An arginine on a loop of the target sits where two of the starting binder's loops meet, forming a salt bridge with one and a hydrogen bond with the other. The target is aminoglycoside N(6')-acetyltransferase type 1 from Vagococcus, and the binder is a nanobody. Everything here is computational: the structures are predicted, and a calculation rather than an assay decides each outcome.

Target: MIKECSTKDIHELVILAQEIYHNSSKDELIEEFRSYLNQSNQQILLWTDVTEIVGFAQFSIRTDYVEGTHSSPCGYLEGVFVKETYRHQKIAKKLVQQGQHWTEVNGCSEFASDCEIDNVASLSFHQKIGFKEVSRTIHFLKKDKKR

Starting nanobody: QVQLVESGGGLVQAGDSLRLSCAASGRTSSIDFMAWFRQAPGKEREFVAAISREDGNTYYADSVRGRFTISKDNAKNTVNLRMNSLKSEDTAIYYCAAIRTLGEGVGPRPRAEYYWGQGTQVTVSS

Here is the predicted structure of the unmutated complex.
């Protein structure tokens, strides 16, 4: 069943979120998700099986530039994850559909997302749920010499 | 466990075509994608092409789109990469990969298991 994330859900949510944010510590994710619950331009949806959280999706409403879009505000899919044992039940698709509806109710006419160019699973998922690729970007980094 | 064996690499001239094959064996039922990556000397390994086992959809890097074609033969449990209009910058070791996703989703780095072949050299001389 789909529910909105609340403060009491955060610790269990972080365990799932580490599957797609594995470079962040639990404490960092807890702090970040707590912050999002206080922001009206952020939405976190959960899928529960009885009492277990088995999937989540994170959405935002963006007012700054979003690559490949032509409107503001723009709905944005930040991330979605469903446990391997719950795959092939359309859970992730249903979570994303509910989040897209939330962005529409909040005045968005476009729904955007992104992934790394070599992330084949993410590319495939985006296409299956109706996204179309509109742009590719190259990112450059130069390290400062400070130690 | 999944084992991958590539074949079909070699030395060709710019403008030529070449066909790579990858045979998969072992526990392939959990594999979600078959893919090709390549690594040129002094560069990071980069994505070339992939095919989904579920729906057969294909995905290509910009540098090869329109020139390379990935396909699968389910009866032989193989994936092929037909490379047309080869350029010197296509010179690389080409790796077959099998990808098992450990969940369903999108995000910066979803967890997946990658199984790699030993690689096959493709050299394109001008």
């Amino acid at each position: 069943m789909i529910k909105e994330c609340s403060t009491k859900d955060i610790h269990e949510l972080v365990i799932l979120a580490q599957e797609i944010y594995h470079n962040s510590s639990k404490d960092e994710l807890i702090e970040e998700f707590r912050s999002y619950l206080n922001q009206s331009n952020q939405q976190i949806l959960l899928w529960t099986d009885v009492t277990e959280i088995v999937g989540f999706a994170q959405f935002s409403i963006r007012t700054d530039y979003v690559e490949g879009t032509h409107s503001s505000p723009c709905g944005y899919l930040e991330g979605v994850f469903v446990k391997e044992t719950y795959r092939h039940q359309k859970i992730a698709k249903k979570l994303v559909q509910q989040g897209q509806h939330w962005t529409e109710v909040n005045g968005c006419s476009e729904f955007a997302s992104d992934c790394e160019i070599d992330n084949v699973a993410s590319l495939s998922f985006h296409q299956k749920i109706g996204f179309k690729e509109v742009s590719r970007t190259i990112h450059f980094l130069k390290k400062d010499k400070k130690r | 466990q999944v084992q991958l064996v590539e074949s079909g690499g070699g030395l060709v001239q710019a403008g030529d075509s070449l066909r790579l094959s990858c045979a998969a064996s072992g526990r392939t039922s959990s594999i979600d994608f078959m893919a090709w990556f390549r690594q040129a000397p002094g560069k990071e390994r980069e994505f070339v092409a992939a095919i989904s086992r579920e729906d057969g959809n294909t995905y290509y890097a910009d540098s090869v789109r329109g020139r390379f074609t990935i396909s699968k033969d389910n009866a032989k449990n193989t994936v092929n990469l037909r490379m047309n209009s080869l350029k010197s910058e296509d010179t690389a070791i080409y790796y077959c990969a099998a990808i098992r996703t450990l969940g369903e989703g999108v995000g910066p780095r979803p967890r997946a298991e990658y199984y790699w072949g030993q690689g096959t050299q493709v050299t394109v001389s001008s």

Numbering runs sequentially along each chain, with no antibody scheme. That arginine is the target's R87. Nearby, the binder's CDR3 reaches a target strand running from L77 to V82, while CDR1, CDR2 and the framework rest against the helix that begins at V120. Each variant is built on the current lead and compared with it.

The first edit is V to F at position 106, in CDR3. The valine packs between the target's strand (L77, G79, V80) and helix (S122, F125, H126), with a backbone hydrogen bond to V80. The variant's predicted grip is tighter than before. The phenylalanine keeps all of this and also reaches E78, probably filling space the valine left empty. It becomes the current lead.

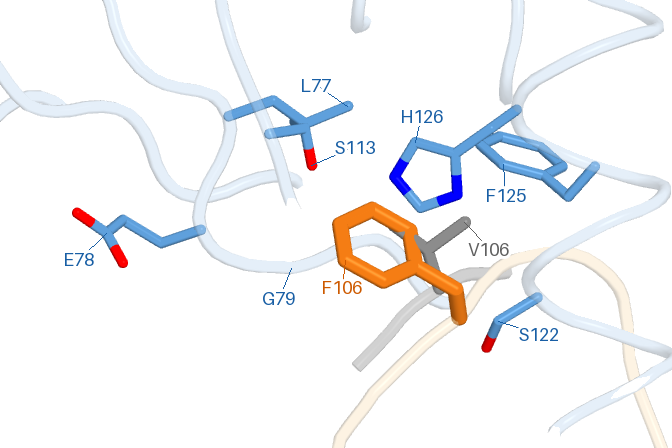
V to F at position 106, with the old side chain in gray, the new one in orange and target residues, including L77, E78 and F125, in blue. Here and below, any dashes link polar atoms that lie close in one sampled model; the description keeps to bonds found in a majority of the models.

Next comes T to L at position 101, where the CDR3 threonine hydrogen-bonds to the target's R87. Predicted affinity increases, and the edit is kept. The leucine gives up that bond and packs on the target's A121, so a nonpolar contact may be worth more here than the polar one.

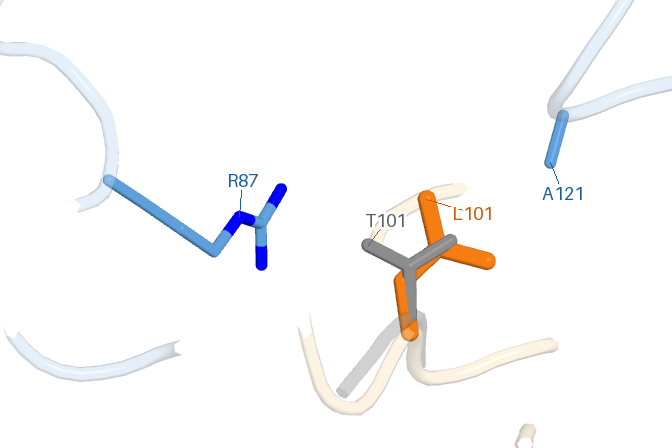
T to L at position 101, beside target R87 and A121.

One variant pairs two CDR3 edits, G to Q at position 103 and P to I at position 108. The glycine only skims the target's F81, V82, E84 and R87, while the proline rests on Y21. One would expect this variant to bind more weakly than the current lead. The glutamine packs on F81, but the isoleucine leaves Y21 and merely grazes N119. Either edit could be responsible, and neither is kept.

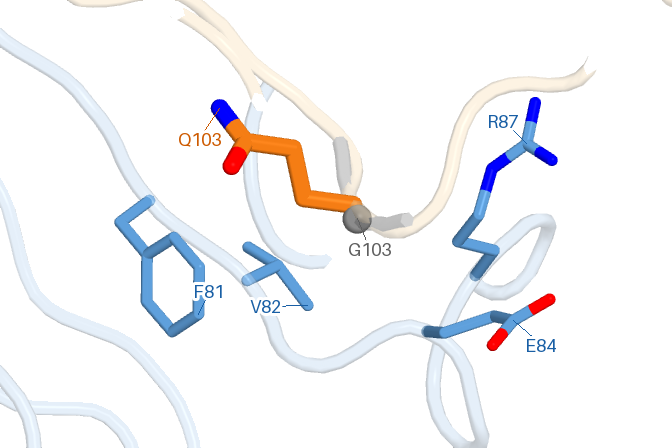
G to Q at position 103, near target F81, V82, E84 and R87.

With E to P at position 104, the residue replaced is a CDR3 glutamate that pairs backbone to backbone with the target's V82 and packs on R87, A92 and F125. Predicted binding deteriorates sharply, and no reliable bound arrangement emerges. Proline lacks an amide hydrogen and restricts the backbone, which could disrupt the pairing, though losing the glutamate side chain may matter as much.

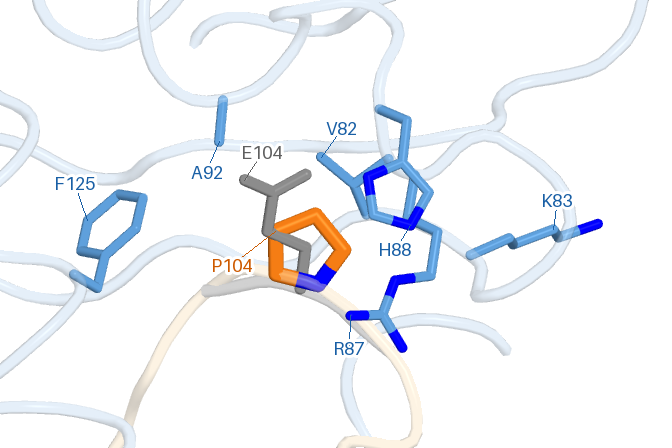
E to P at position 104, with target V82, R87, A92 and F125.

The next variant combines F to W at position 33, in CDR1, with R to K at position 111, in CDR3. The binder's F33 lies on the target's V120, A121 and S124, and its R111 forms a salt bridge with E19. The computed consequence is greatly weakened binding. The complex is too uncertain to read contacts from. Tryptophan may be too bulky against the helix, but the two edits cannot be separated.

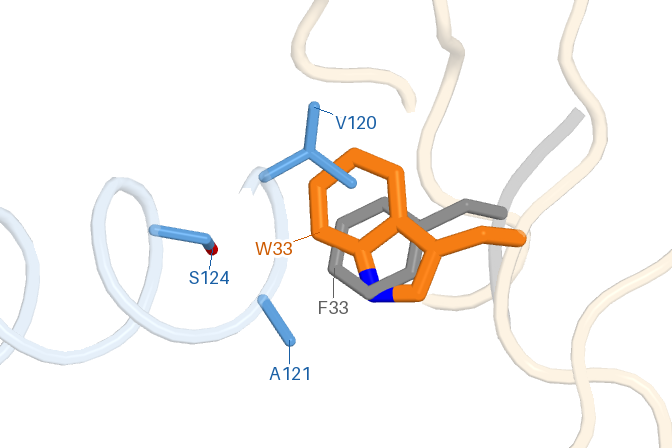
F to W at position 33 of the binder, facing target V120, A121 and S124.

For L to I at position 102, a CDR3 residue that only brushes the target's F81 and E84, the prediction is no real difference. The isoleucine is just as peripheral, near E19 and E84, so its shape probably matters little. The lead keeps its leucine.

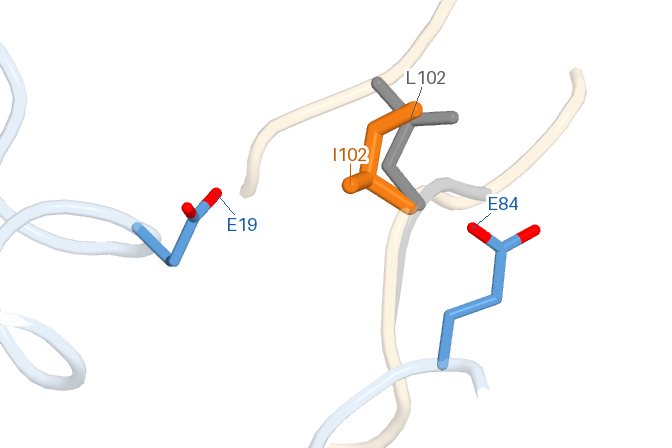
L to I at position 102, near target E19 and E84.

Further along CDR3 is P to F at position 110. The proline makes only glancing contact with the target's E19, I20 and N119. This variant's modelled grip is tighter, and it takes over as the current lead. The ring packs on the target's I20 and F81, and its neighbors shift: the binder's P108 leaves Y21, while R109 picks up Y21, a backbone pairing with H22 and a salt bridge with E32. The gain could come from the ring, the rearranged loop or both.

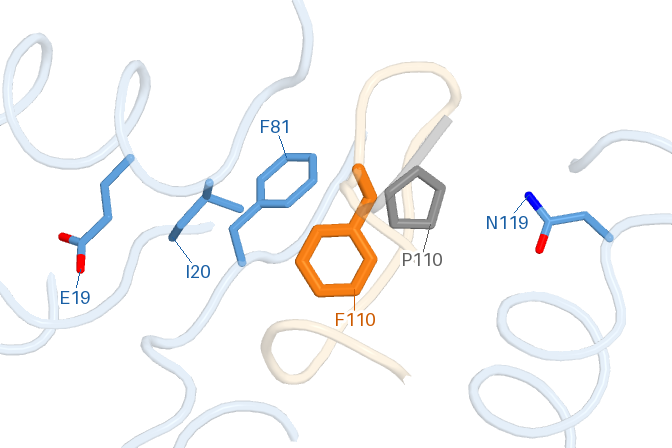
P to F at position 110, with target E19, I20, F81 and N119.

Those neighbors change together in P to R at position 108 and R to F at position 109. The proline now has no lasting contact, and the arginine holds the target's Y21, H22 and E32. Predicted affinity increases, and both edits carry forward. The new R108 takes over Y21 and the E32 salt bridge and adds a hydrogen bond to S24. F109 settles among the target's A17, Y21, L29, F33 and F56, although the binder's F110 loses F81. The pair seems to cover a hydrophobic pocket while still satisfying the charge beside it.

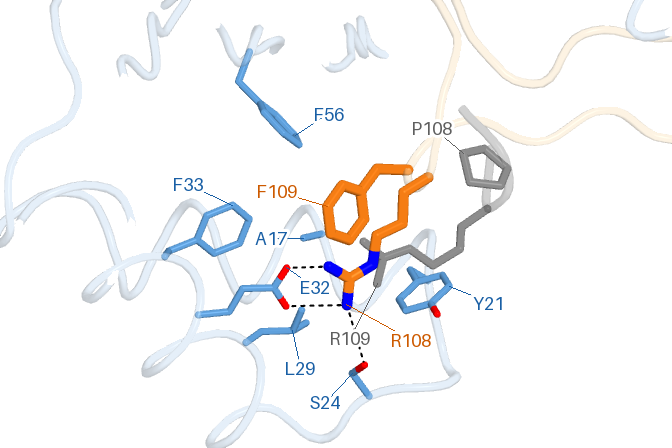
P to R at position 108 and R to F at position 109, with the old binder laid onto the new pose near target Y21, E32, F33 and F56.

In CDR1, S to G at position 29 replaces a serine with no regular target contact. One would expect the variant to bind about as tightly as the current lead. The glycine makes no steady contact either, which likely explains the indifference, and the serine stays.

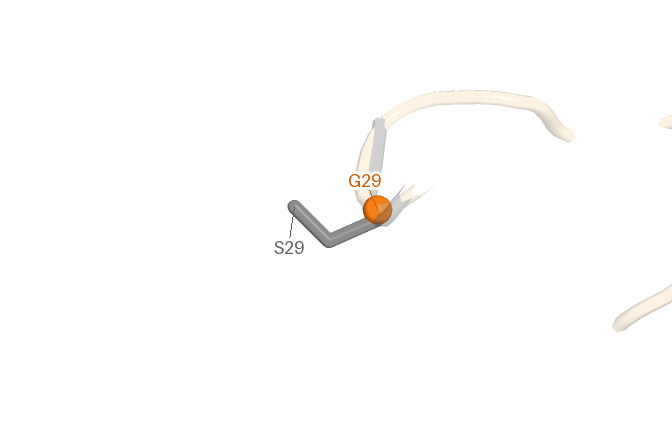
S to G at position 29 of the binder, with no target residue close enough to draw.

Back in CDR3, L to V at position 101 comes with F to P at position 106. By now the leucine only grazes the target's E84, R87 and A121, while the phenylalanine sits between strand and helix. Modelled binding deteriorates greatly. The valine remains marginal. The proline touches L77, E78 and D114 but loses the helix and the V80 bond, and the binder's E104 slips its backbone pairing from V82 to V80. That makes the proline the likelier culprit, though it is not tested alone.

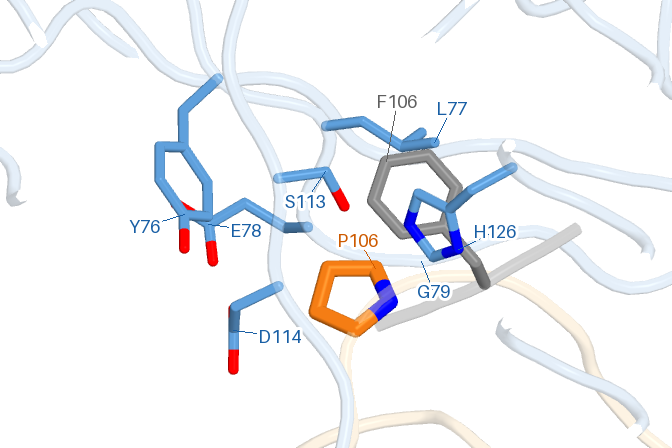
F to P at position 106, with the old binder laid onto the new pose near target L77, E78 and D114.

The edit F to S at position 109 replaces the ring lying among the target's A17, Y21, L29, F33 and F56. The predicted consequence is weakened binding, so the phenylalanine stays. Serine hydrogen-bonds to the backbone of I20 and H22 instead, and the binder's R108 loses Y21, S24 and E32. The ring probably both fills the pocket and positions its neighbor.

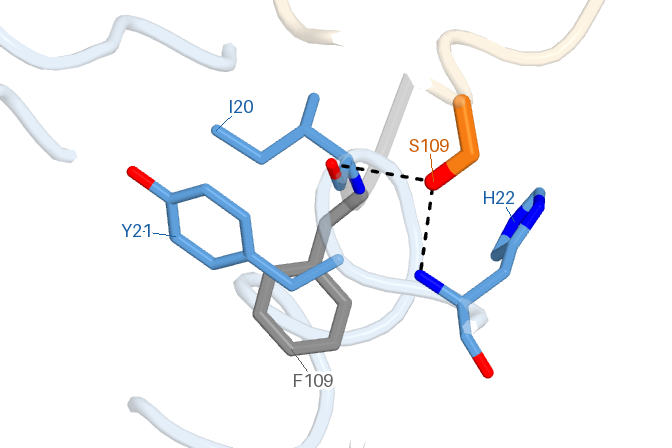
F to S at position 109, with the old binder laid onto the new pose near target I20, Y21 and H22.

Another variant tries F to M at position 109, in that same pocket, with R to K at position 111, where the arginine now packs on the target's I20 and hydrogen-bonds to its backbone. The prediction comes out worse. Methionine keeps most of the pocket but misses L29, lysine keeps the packing but drops the bond, and the binder's R108 loses S24. These small losses may add up, and neither edit is kept.

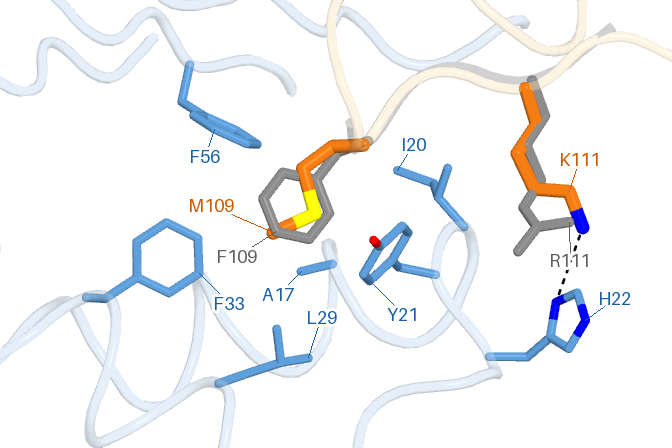
F to M at position 109 and R to K at position 111, with target I20, Y21, L29 and F56.

G to Q at position 103 now returns alone, at a point where the glycine's backbone hydrogen-bonds to the target's R87. The variant's predicted grip is looser than the current lead's. The glutamine again packs on F81, and the R87 bond disappears. This stretch of loop may need glycine's small size or flexibility.

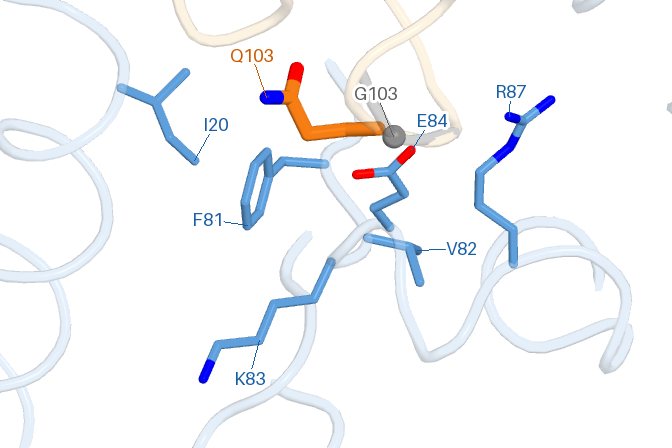
G to Q at position 103, with target F81, E84 and R87.

After L to P at position 101, where the leucine lightly touches the target's E84, R87 and A121, predicted affinity is maintained. The proline barely meets E84 and R87, while the binder's I99 gains V120 and its D62 packs on R136. Leucine stays, but its A121 contact looks dispensable, so the contacts do not fully explain its earlier advantage over threonine.

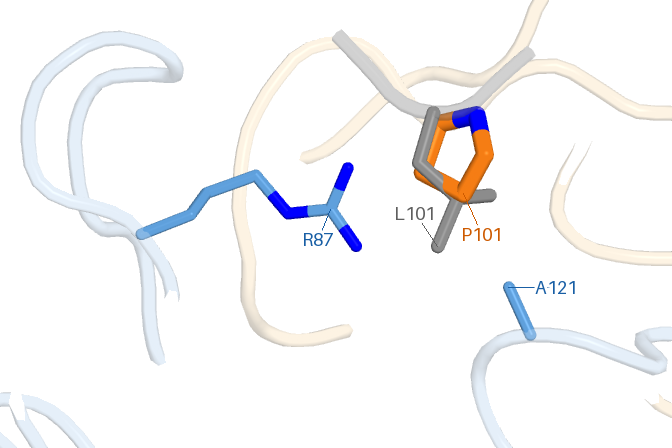
L to P at position 101, beside target R87 and A121.

R to F at position 108 replaces the arginine that engages the target's Y21, S24 and E32. One would expect this variant to bind more weakly, and it is set aside. The ring packs on the target's Y21 and F33 and gains a backbone bond to Y21, while the binder's F109 shifts from L29 toward L16 and F81. The new packing apparently cannot repay the lost salt bridge and S24 bond.

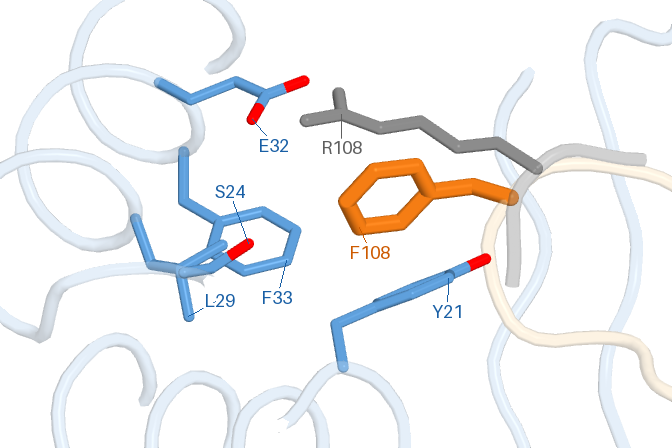
R to F at position 108, with target Y21, S24, E32 and F33.

Then comes E to I at position 104, where the glutamate pairs with the backbone of the target's V82 and packs on A92 and F125. Computed binding deteriorates steeply. Isoleucine keeps the pairing and F125 but trades A92 for R87, and the binder's G103 loses its bond to R87. The backbone pairing alone seems insufficient, and a branched side chain may fit poorly here.

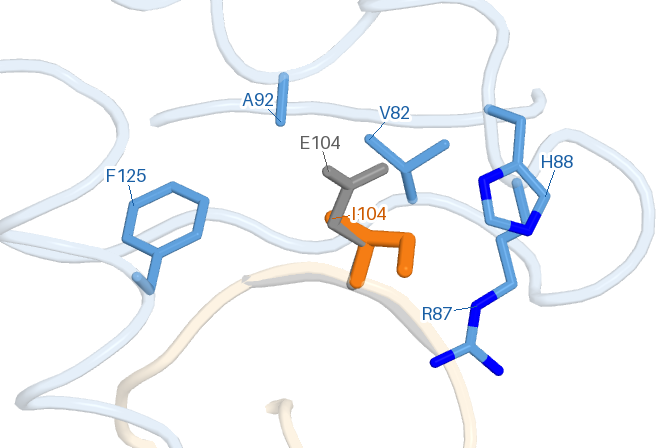
E to I at position 104, with target V82, R87, A92 and F125.

F to P at position 106 appears again, this time with A to E at position 112. The phenylalanine is wedged between the target's strand and helix, while the CDR3 alanine has no consistent contact. The predicted consequence is severely weakened binding, with no trustworthy placement of the binder. Losing the ring and its backbone amide hydrogen is a plausible cause, but the added charge cannot be excluded.

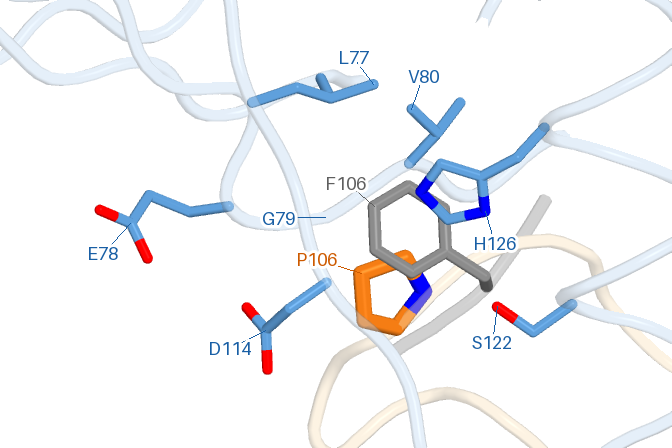
F to P at position 106, with the variant laid onto the earlier design's pose near target L77, V80 and H126.

For E to W at position 104, again replacing the glutamate against the target's V82, A92 and F125, the prediction is far worse. Tryptophan keeps the V82 pairing and packs on R87, F125 and K128, yet the A92 contact and the bond from the binder's G103 to R87 vanish, as with isoleucine. A slender, flexible, polar side chain may be what fits this spot.

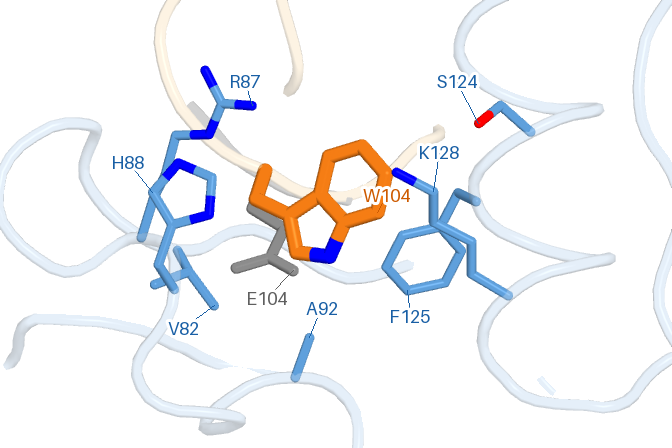
E to W at position 104, with target R87, A92, F125 and K128.

The best design overall carries L101, F106, R108, F109 and F110, all in CDR3. It is predicted to bind far better than the start, with a confidently modelled interface.

Final nanobody: QVQLVESGGGLVQAGDSLRLSCAASGRTSSIDFMAWFRQAPGKEREFVAAISREDGNTYYADSVRGRFTISKDNAKNTVNLRMNSLKSEDTAIYYCAAIRLLGEGFGRFFRAEYYWGQGTQVTVSS

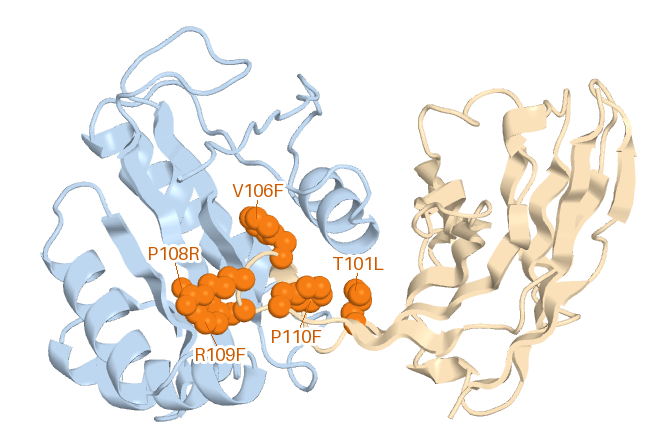
The final complex, with the target in pale blue, the binder in pale orange and the side chains that differ from the start as orange spheres.

The predictions favor a binder with two aromatic anchors: F106 between the target's L77 to V80 strand and the helix bearing F125, and F109 in the pocket around Y21, L29 and F56. Beside that pocket they favor arginine at 108, positioned for the target's S24 and E32. They also favor keeping G103 and E104 against the target's R87, V82 and A92. The binder's F33, F47 and Y59 cover the V120 helix, and its R111 holds I20, though none of these is tested alone.

Leucine at 101 and phenylalanine at 110 each help when introduced, but neither keeps firm contacts in the final model. Binder positions 29 and 102 tolerate the modest edits tried, and 101 accepts proline. The predictions argue against proline or bulky hydrophobic residues at 104, glutamine at 103, a ring in place of the charge at 108, a small polar residue at 109 and, probably, proline at 106.